The target was the bacterial small ribosomal subunit protein bS16.

Target sequence: MAVRIRLAKMGRTHHPIYRIVVMDSRSPREGKYIDILGTYDPKRGEILEIKPEKVKEWLAKGAQLTDRAQSILKKANIL

Starting minibinder sequence: PEFSEAEFYIGILREDLEYYRETGSVAALGPAGAQNPVEQFRTMLYLMEQNPELARAFREFLETDDGREFLALVLEAAQ

All structures and binding outcomes described here were computational predictions, and none was measured experimentally.

## Phe8→Leu and Glu15→Ala

In the prediction, the binder replacements Phe8→Leu and Glu15→Ala appeared to compromise binding severely. Phe8 had nestled among target Leu7, Tyr18, Tyr40, Pro42 and Arg68, while Glu15 had hydrogen-bonded to target Thr66 and the backbone of Asp67 and Arg68. The variant could not be placed reliably, and neither replacement could be blamed alone.

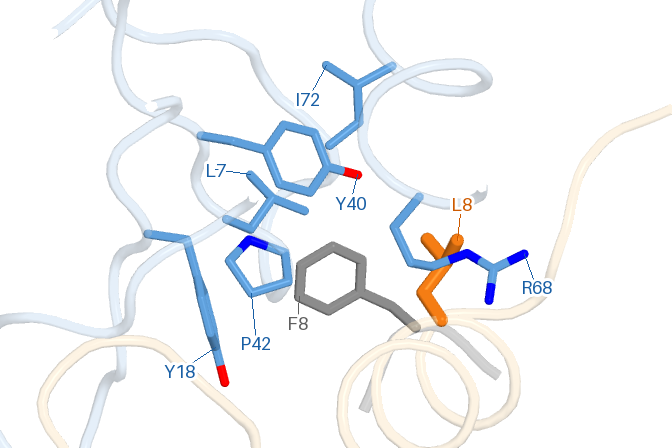
Phe8→Leu is overlaid on the earlier pose, with the old side chain gray, the new one orange, and target residues including Tyr18, Tyr40 and Arg68 blue. Throughout, dashed lines are the polar contacts of just the one model drawn; the text follows the consensus of the predictions, so the two can differ.

## Phe8→Asp and Ala32→Asp

The variant with Phe8→Asp and Ala32→Asp was predicted to bind far more weakly than the running best. Asp8 formed a hydrogen bond with target Tyr40 and a salt bridge with Arg68, but the pose shifted, and binder residue 32 lost its backbone hydrogen bond to target Gly31 and its contact with Tyr33. The new polar interactions apparently could not offset the combined losses.

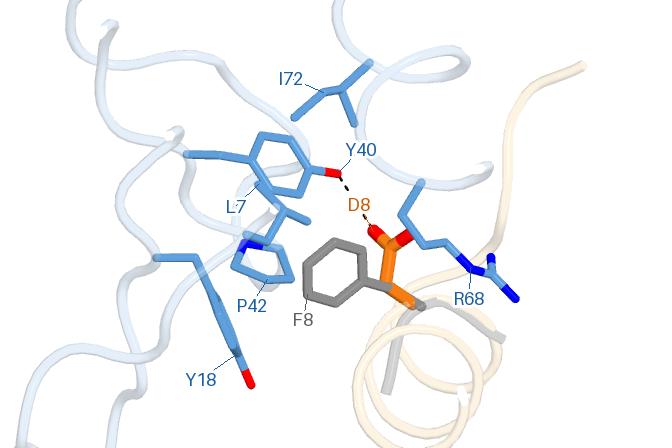
Phe8→Asp is shown with target Tyr40, Pro42 and Arg68.

## Phe8→Glu and Pro31→Glu

Computed binding strength with Phe8→Glu and Pro31→Glu was far lower than for the running best, and no dependable pose emerged. Since Pro31 had made no steady contact, placing a charge in the largely nonpolar site of Phe8 was a plausible, though unisolated, cause.

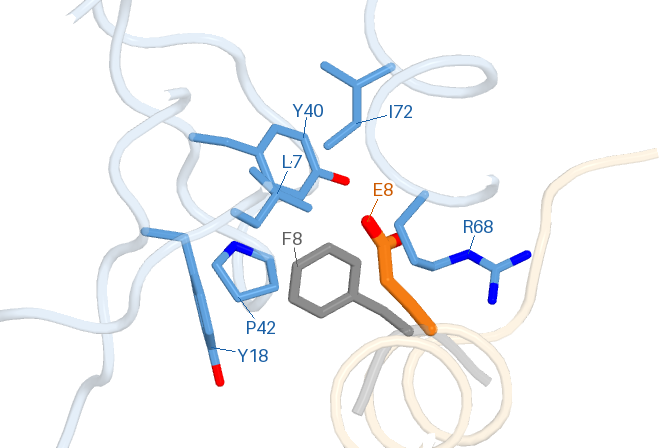
Phe8→Glu is overlaid on the earlier pose beside target Leu7, Tyr18 and Tyr40.

## Glu15→Val

In silico, the affinity of the Glu15→Val variant declined sharply, and its placement was uncertain. Valine could not supply the side-chain hydrogen bonds to target Thr66 and the adjoining backbone, which probably outweighed any repulsion between Glu15 and target Asp67.

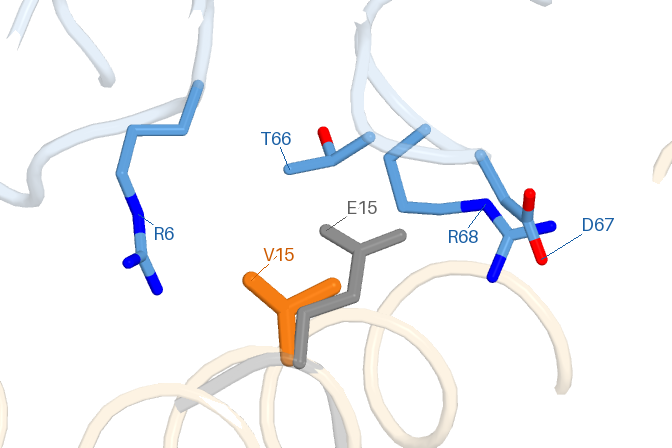
Glu15→Val is overlaid on the earlier pose beside target Thr66, Asp67 and Arg68.

## Phe8→Val and Glu22→Phe

Together, Phe8→Val and Glu22→Phe strongly disfavored predicted binding. The pair removed both the ring at position 8 and the salt bridge from Glu22 to target Arg4. No trustworthy pose was obtained, and either loss could have contributed.

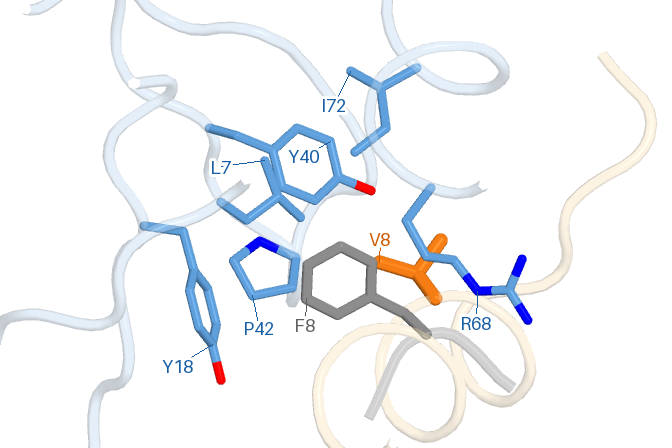
Phe8→Val is shown with target Leu7, Tyr18 and Tyr40.

## Pro1→Ala and Ser25→Asn

When the binder took on Pro1→Ala and Ser25→Asn, its modelled engagement was essentially preserved. The two positions only grazed target Ser71 and Pro28, respectively, before and after, which may explain their tolerance. Neither replacement was kept.

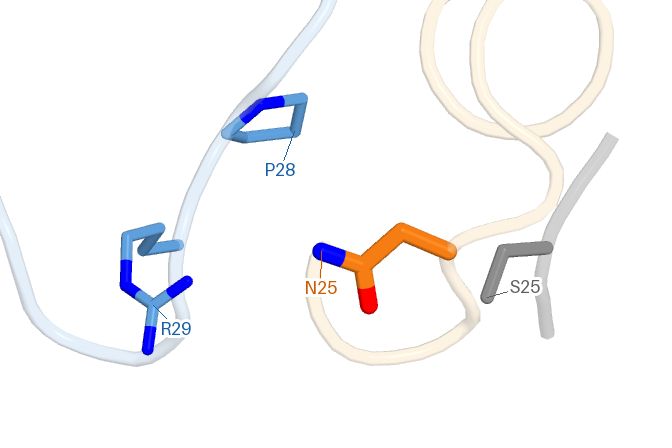
Ser25→Asn is shown with target Pro28 and Arg29.

## Phe3→His and Pro31→Ile

Phe3→His with Pro31→Ile appeared to compromise binding in the model. Ile31 gained contacts with target Ala8, Met23 and Gly31, whereas His3 traded the phenylalanine's packing against target Tyr40, Ser71 and Ile72 for contact and a hydrogen bond with Arg68. The lost packing may have dominated, but the effects were not separated.

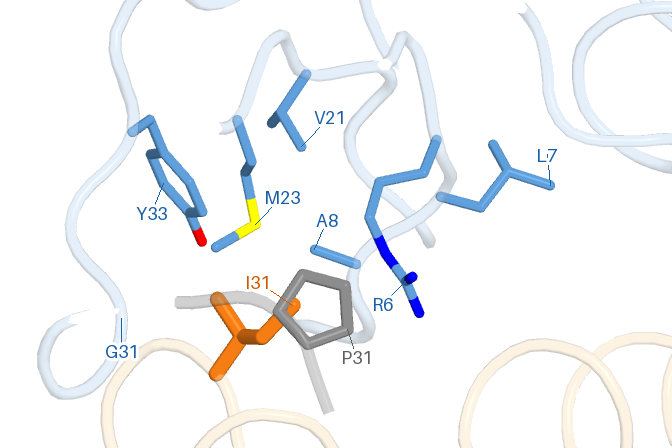
Pro31→Ile is shown with target Ala8, Met23 and Gly31.

## Leu47→Ala

The Leu47→Ala variant was expected to bind more weakly than the running best. The shortened side chain on the binder's second helix no longer reached target Pro16, and binder Ala32 lost contact with target Tyr33. Reduced nonpolar packing was the likely cost.

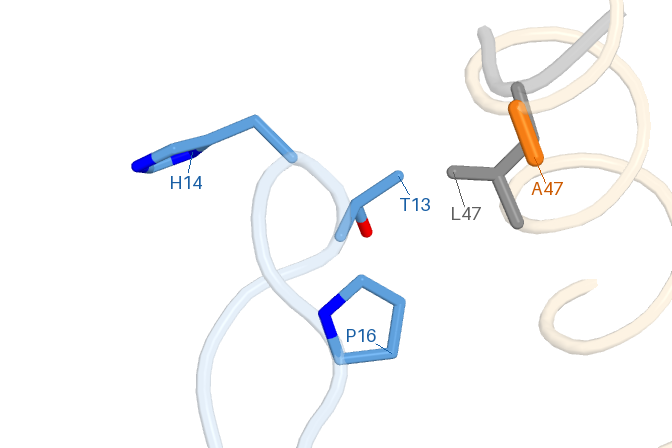
Leu47→Ala is shown with target Thr13, His14 and Pro16.

## Ile12→Trp

Predicted binding strength for Ile12→Trp fell far below that of the running best. Ile12, on the binder's first helix, had fitted against target Leu7, Tyr18 and Arg68. The indole was probably too bulky there, although no reliable pose confirmed this.

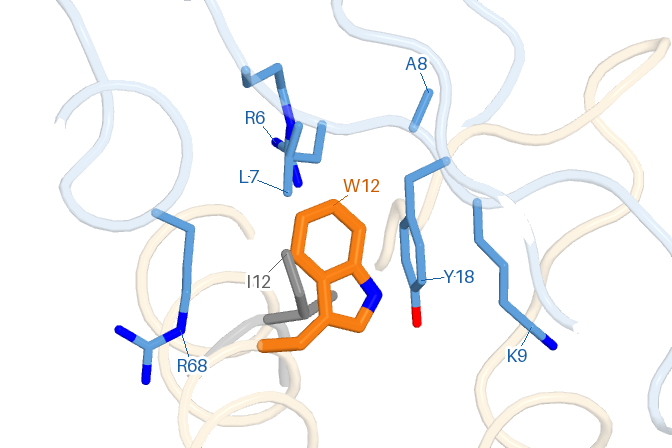
Ile12→Trp is shown with target Leu7, Tyr18 and Arg68.

## Phe3→Tyr and Thr43→Trp

With Phe3→Tyr and Thr43→Trp, computed affinity improved over the running best, which until then had been the starting design. Tyr3 left target Tyr40 and Ile72 and hydrogen-bonded to Asp67 and Arg68. On the second helix, Thr43 had touched and hydrogen-bonded to target Lys9, whereas the broader Trp43 lay against target Lys9, His14 and Pro16 and hydrogen-bonded to Tyr18.

Elsewhere, binder Glu2 and Glu7 gained contacts with target Lys75 and Arg68, respectively, while some packing was lost, including that of Ile12 on target Tyr18. Both new rings combined packing with hydrogen bonding, so either could have helped, and both were carried forward.

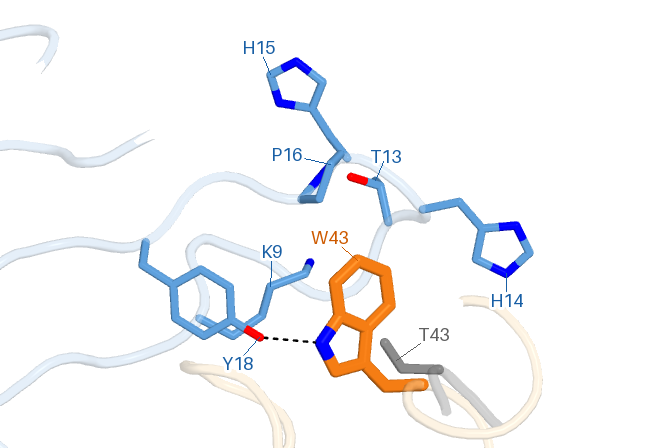
Thr43→Trp is shown with target Lys9, His14, Pro16 and Tyr18.

## Phe8→Met and Ala28→Val

Phe8→Met with Ala28→Val heavily disfavored modelled binding and left the pose unresolved. Ala28 had only brushed target Arg6. Flexible methionine may have been a poor substitute for the flat ring, though an effect of Val28 could not be excluded.

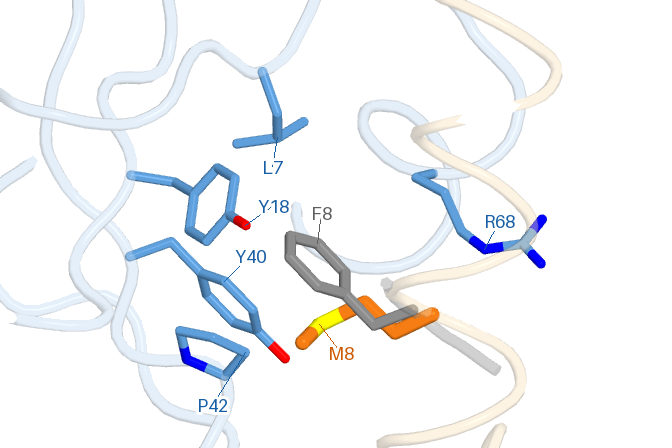
Phe8→Met is overlaid on the earlier pose beside target Tyr18, Tyr40 and Pro42.

## Tyr19→Phe

With Tyr19→Phe, engagement of the target was predicted to be roughly preserved. This first-helix ring still rested on target Arg6, Met23 and Ser25, so its lost hydrogen bond to the target's Asp24 backbone seemed dispensable. The running best retained tyrosine.

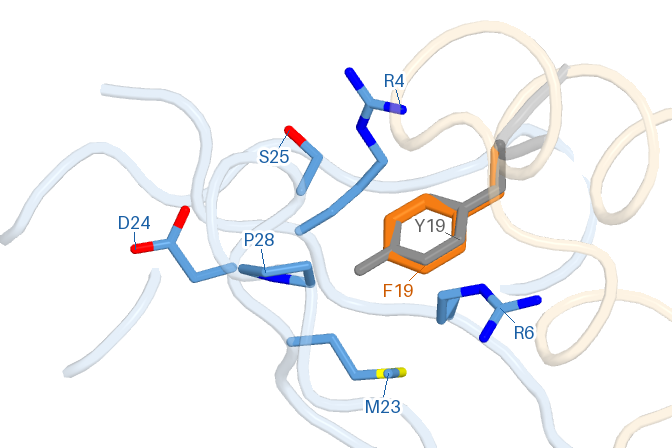
Tyr19→Phe is shown with target Arg6, Met23, Asp24 and Ser25.

## Phe8→Tyr

Phe8→Tyr alone appeared to compromise predicted binding severely, and no credible pose remained. Since only a hydroxyl had been added, the site around target Leu7, Tyr18 and Tyr40 probably lacked room or a suitable polar partner for it.

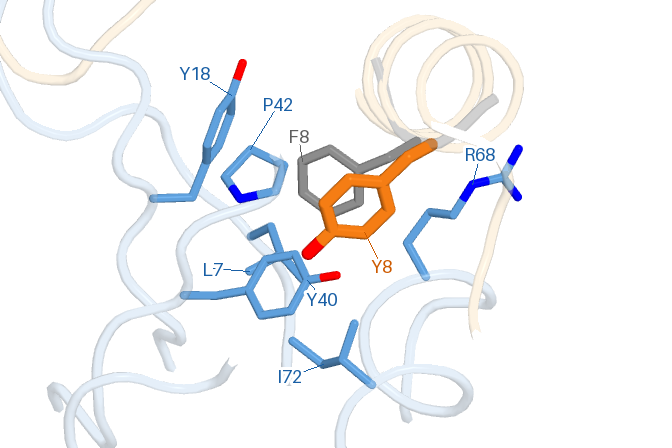
Phe8→Tyr is overlaid on the earlier pose beside target Leu7, Tyr18 and Tyr40.

## Pro31→Gln

The Pro31→Gln variant and the running best were computed to bind about equally. Glutamine gave up the loop proline's contact with target Lys9, which therefore seemed to contribute little. The replacement was not adopted.

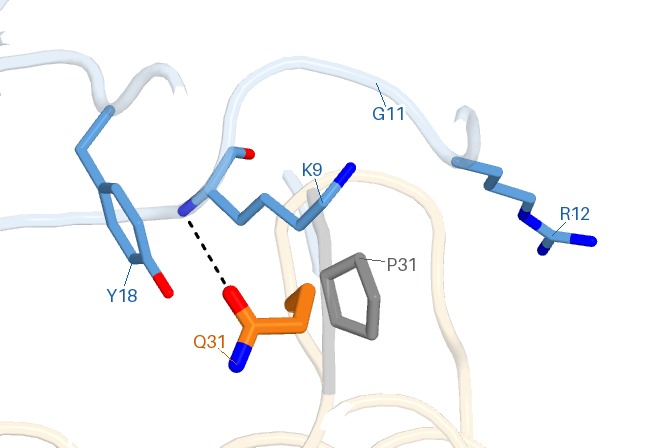
Pro31→Gln is shown with target Lys9, Gly11 and Arg12.

## Glu2→Arg and Ile12→Phe

Expected binding strength with Glu2→Arg and Ile12→Phe was much lower than for the running best. Arginine put a positive charge where Glu2 had formed a salt bridge with target Lys75, and phenylalanine, like tryptophan earlier, may have crowded target Leu7 and Arg68. Without a reliable pose, both explanations remained tentative.

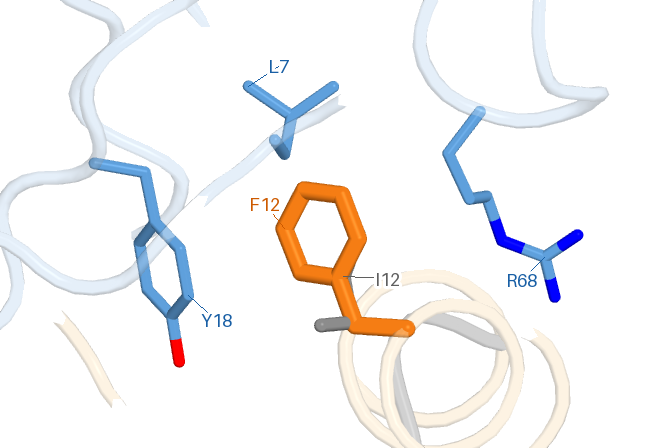
Ile12→Phe is overlaid on the earlier pose beside target Leu7, Tyr18 and Arg68.

## Gln35→Lys and Leu47→Tyr

In silico, affinity with Gln35→Lys and Leu47→Tyr declined steeply. Leu47 had by then only skimmed target Pro16, whereas Tyr47 lay against target Thr13 and Pro16 and hydrogen-bonded to Lys9. However, residue 35 largely withdrew from target Glu30, and binder Pro1, Glu2 and Glu7 lost contacts with target Ser71, Lys75 and Arg68. The local contacts alone did not explain so large a decline.

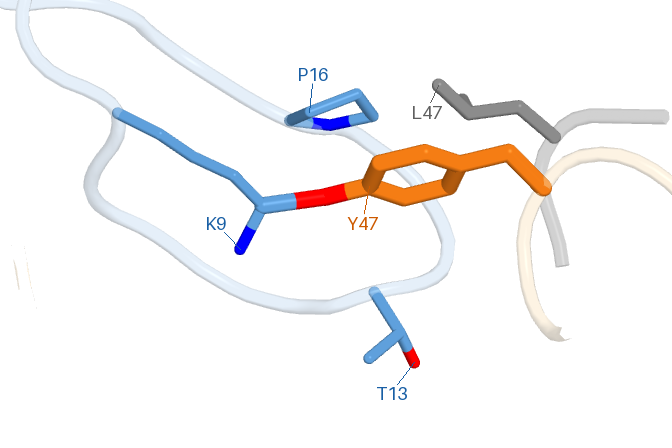
Leu47→Tyr is shown with target Lys9, Thr13 and Pro16.

## Ala32→Glu

Ala32→Glu, in the loop between the binder's first two helices, favored predicted binding. Glu32 kept alanine's backbone hydrogen bond with target Lys9 and added a salt bridge to Arg19, hydrogen bonds to Tyr33 and the Gly11 backbone, and packing that included Lys9 and Met10. Its reach and negative charge apparently suited this basic patch, and the variant became the running best.

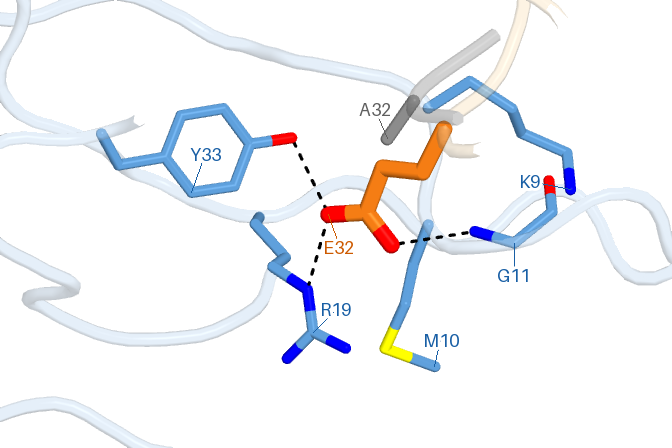
Ala32→Glu is shown with target Lys9, Met10, Gly11, Arg19 and Tyr33.

## Pro31→Arg and Glu32→Asn

When the binder took on Pro31→Arg and Glu32→Asn, its predicted engagement was impaired. Arg31 hydrogen-bonded to the backbone of target Arg12 and Thr13 but sat near the like-charged Lys9. The shorter, neutral Asn32 lost the glutamate's salt bridge and hydrogen bonds. Both repulsion and lost bonding could have mattered.

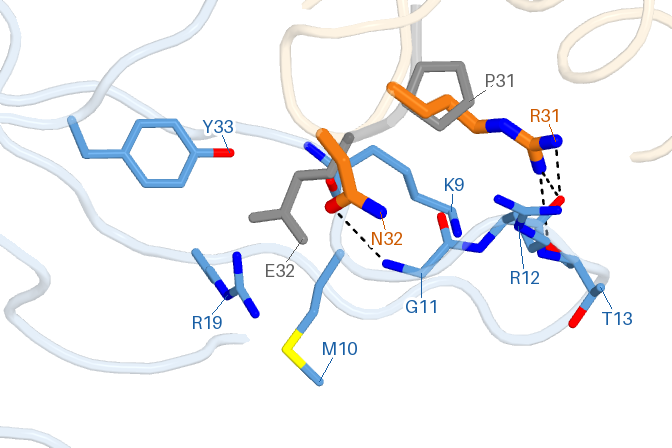
Pro31→Arg and Glu32→Asn are shown with target Lys9, Arg12, Arg19 and Tyr33.

## Glu5→Asp

Glu5→Asp appeared to weaken computed binding. Glu5, on the first helix, had rested against target Pro42 and Lys43, which aspartate no longer steadily touched. Binder Glu15 and Asp16 gained salt bridges, but other contacts disappeared, including the hydrogen bond from Tyr3 to target Arg68. Because the charge was unchanged, length was the likely factor.

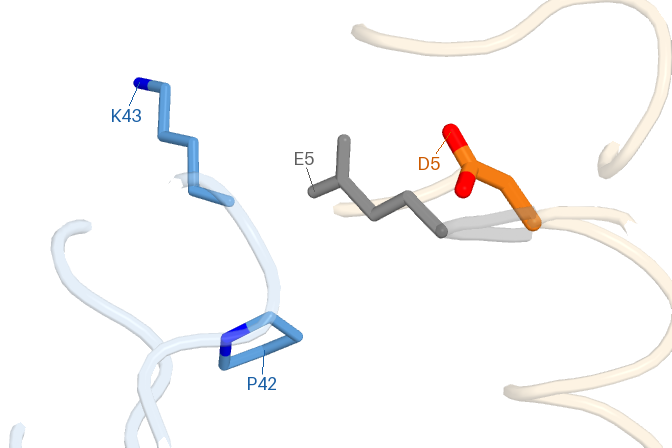
Glu5→Asp is shown with target Pro42 and Lys43.

## The resulting design

The best design overall carried Phe3→Tyr, Ala32→Glu and Thr43→Trp. It was predicted to bind far better than the starting design, through a confidently modelled interface.

Final sequence: PEYSEAEFYIGILREDLEYYRETGSVAALGPEGAQNPVEQFRWMLYLMEQNPELARAFREFLETDDGREFLALVLEAAQ

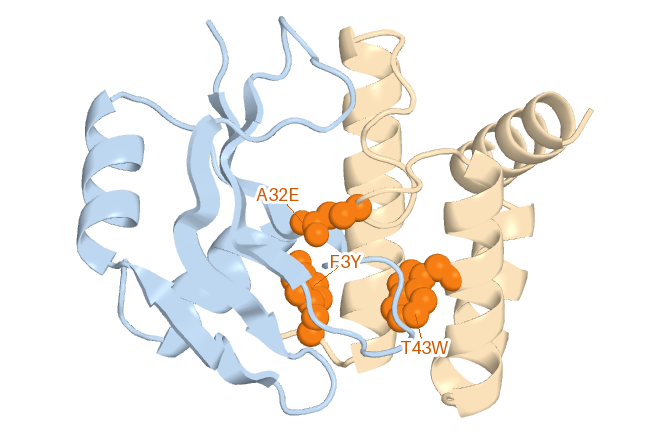
The final complex is shown with the target pale blue, the binder pale orange, and the side chains that differ from the start as orange spheres.

The predictions favored a first helix carrying Phe8 and the compact Ile12 against target Leu7 and Arg68, with Glu15 hydrogen-bonding around target Thr66 and Glu5 long enough to reach target Pro42 and Lys43. Binder Asp16 and Glu22 paired with target Arg6 and Arg4, although neither was tested alone. The predictions also favored glutamate at binder position 32, facing target Arg19 and Tyr33, and the hydrogen-bonding aromatics Tyr3 and Trp43 as a pair.

Binder positions 1, 19 and 25 tolerated the replacements tried, and position 31 tolerated glutamine. The changes to avoid, on these predictions, were any departure from Phe8, aromatic bulk at position 12, loss of the carboxylate at position 15, and shortening of Glu5 or, at least in the starting design, Leu47.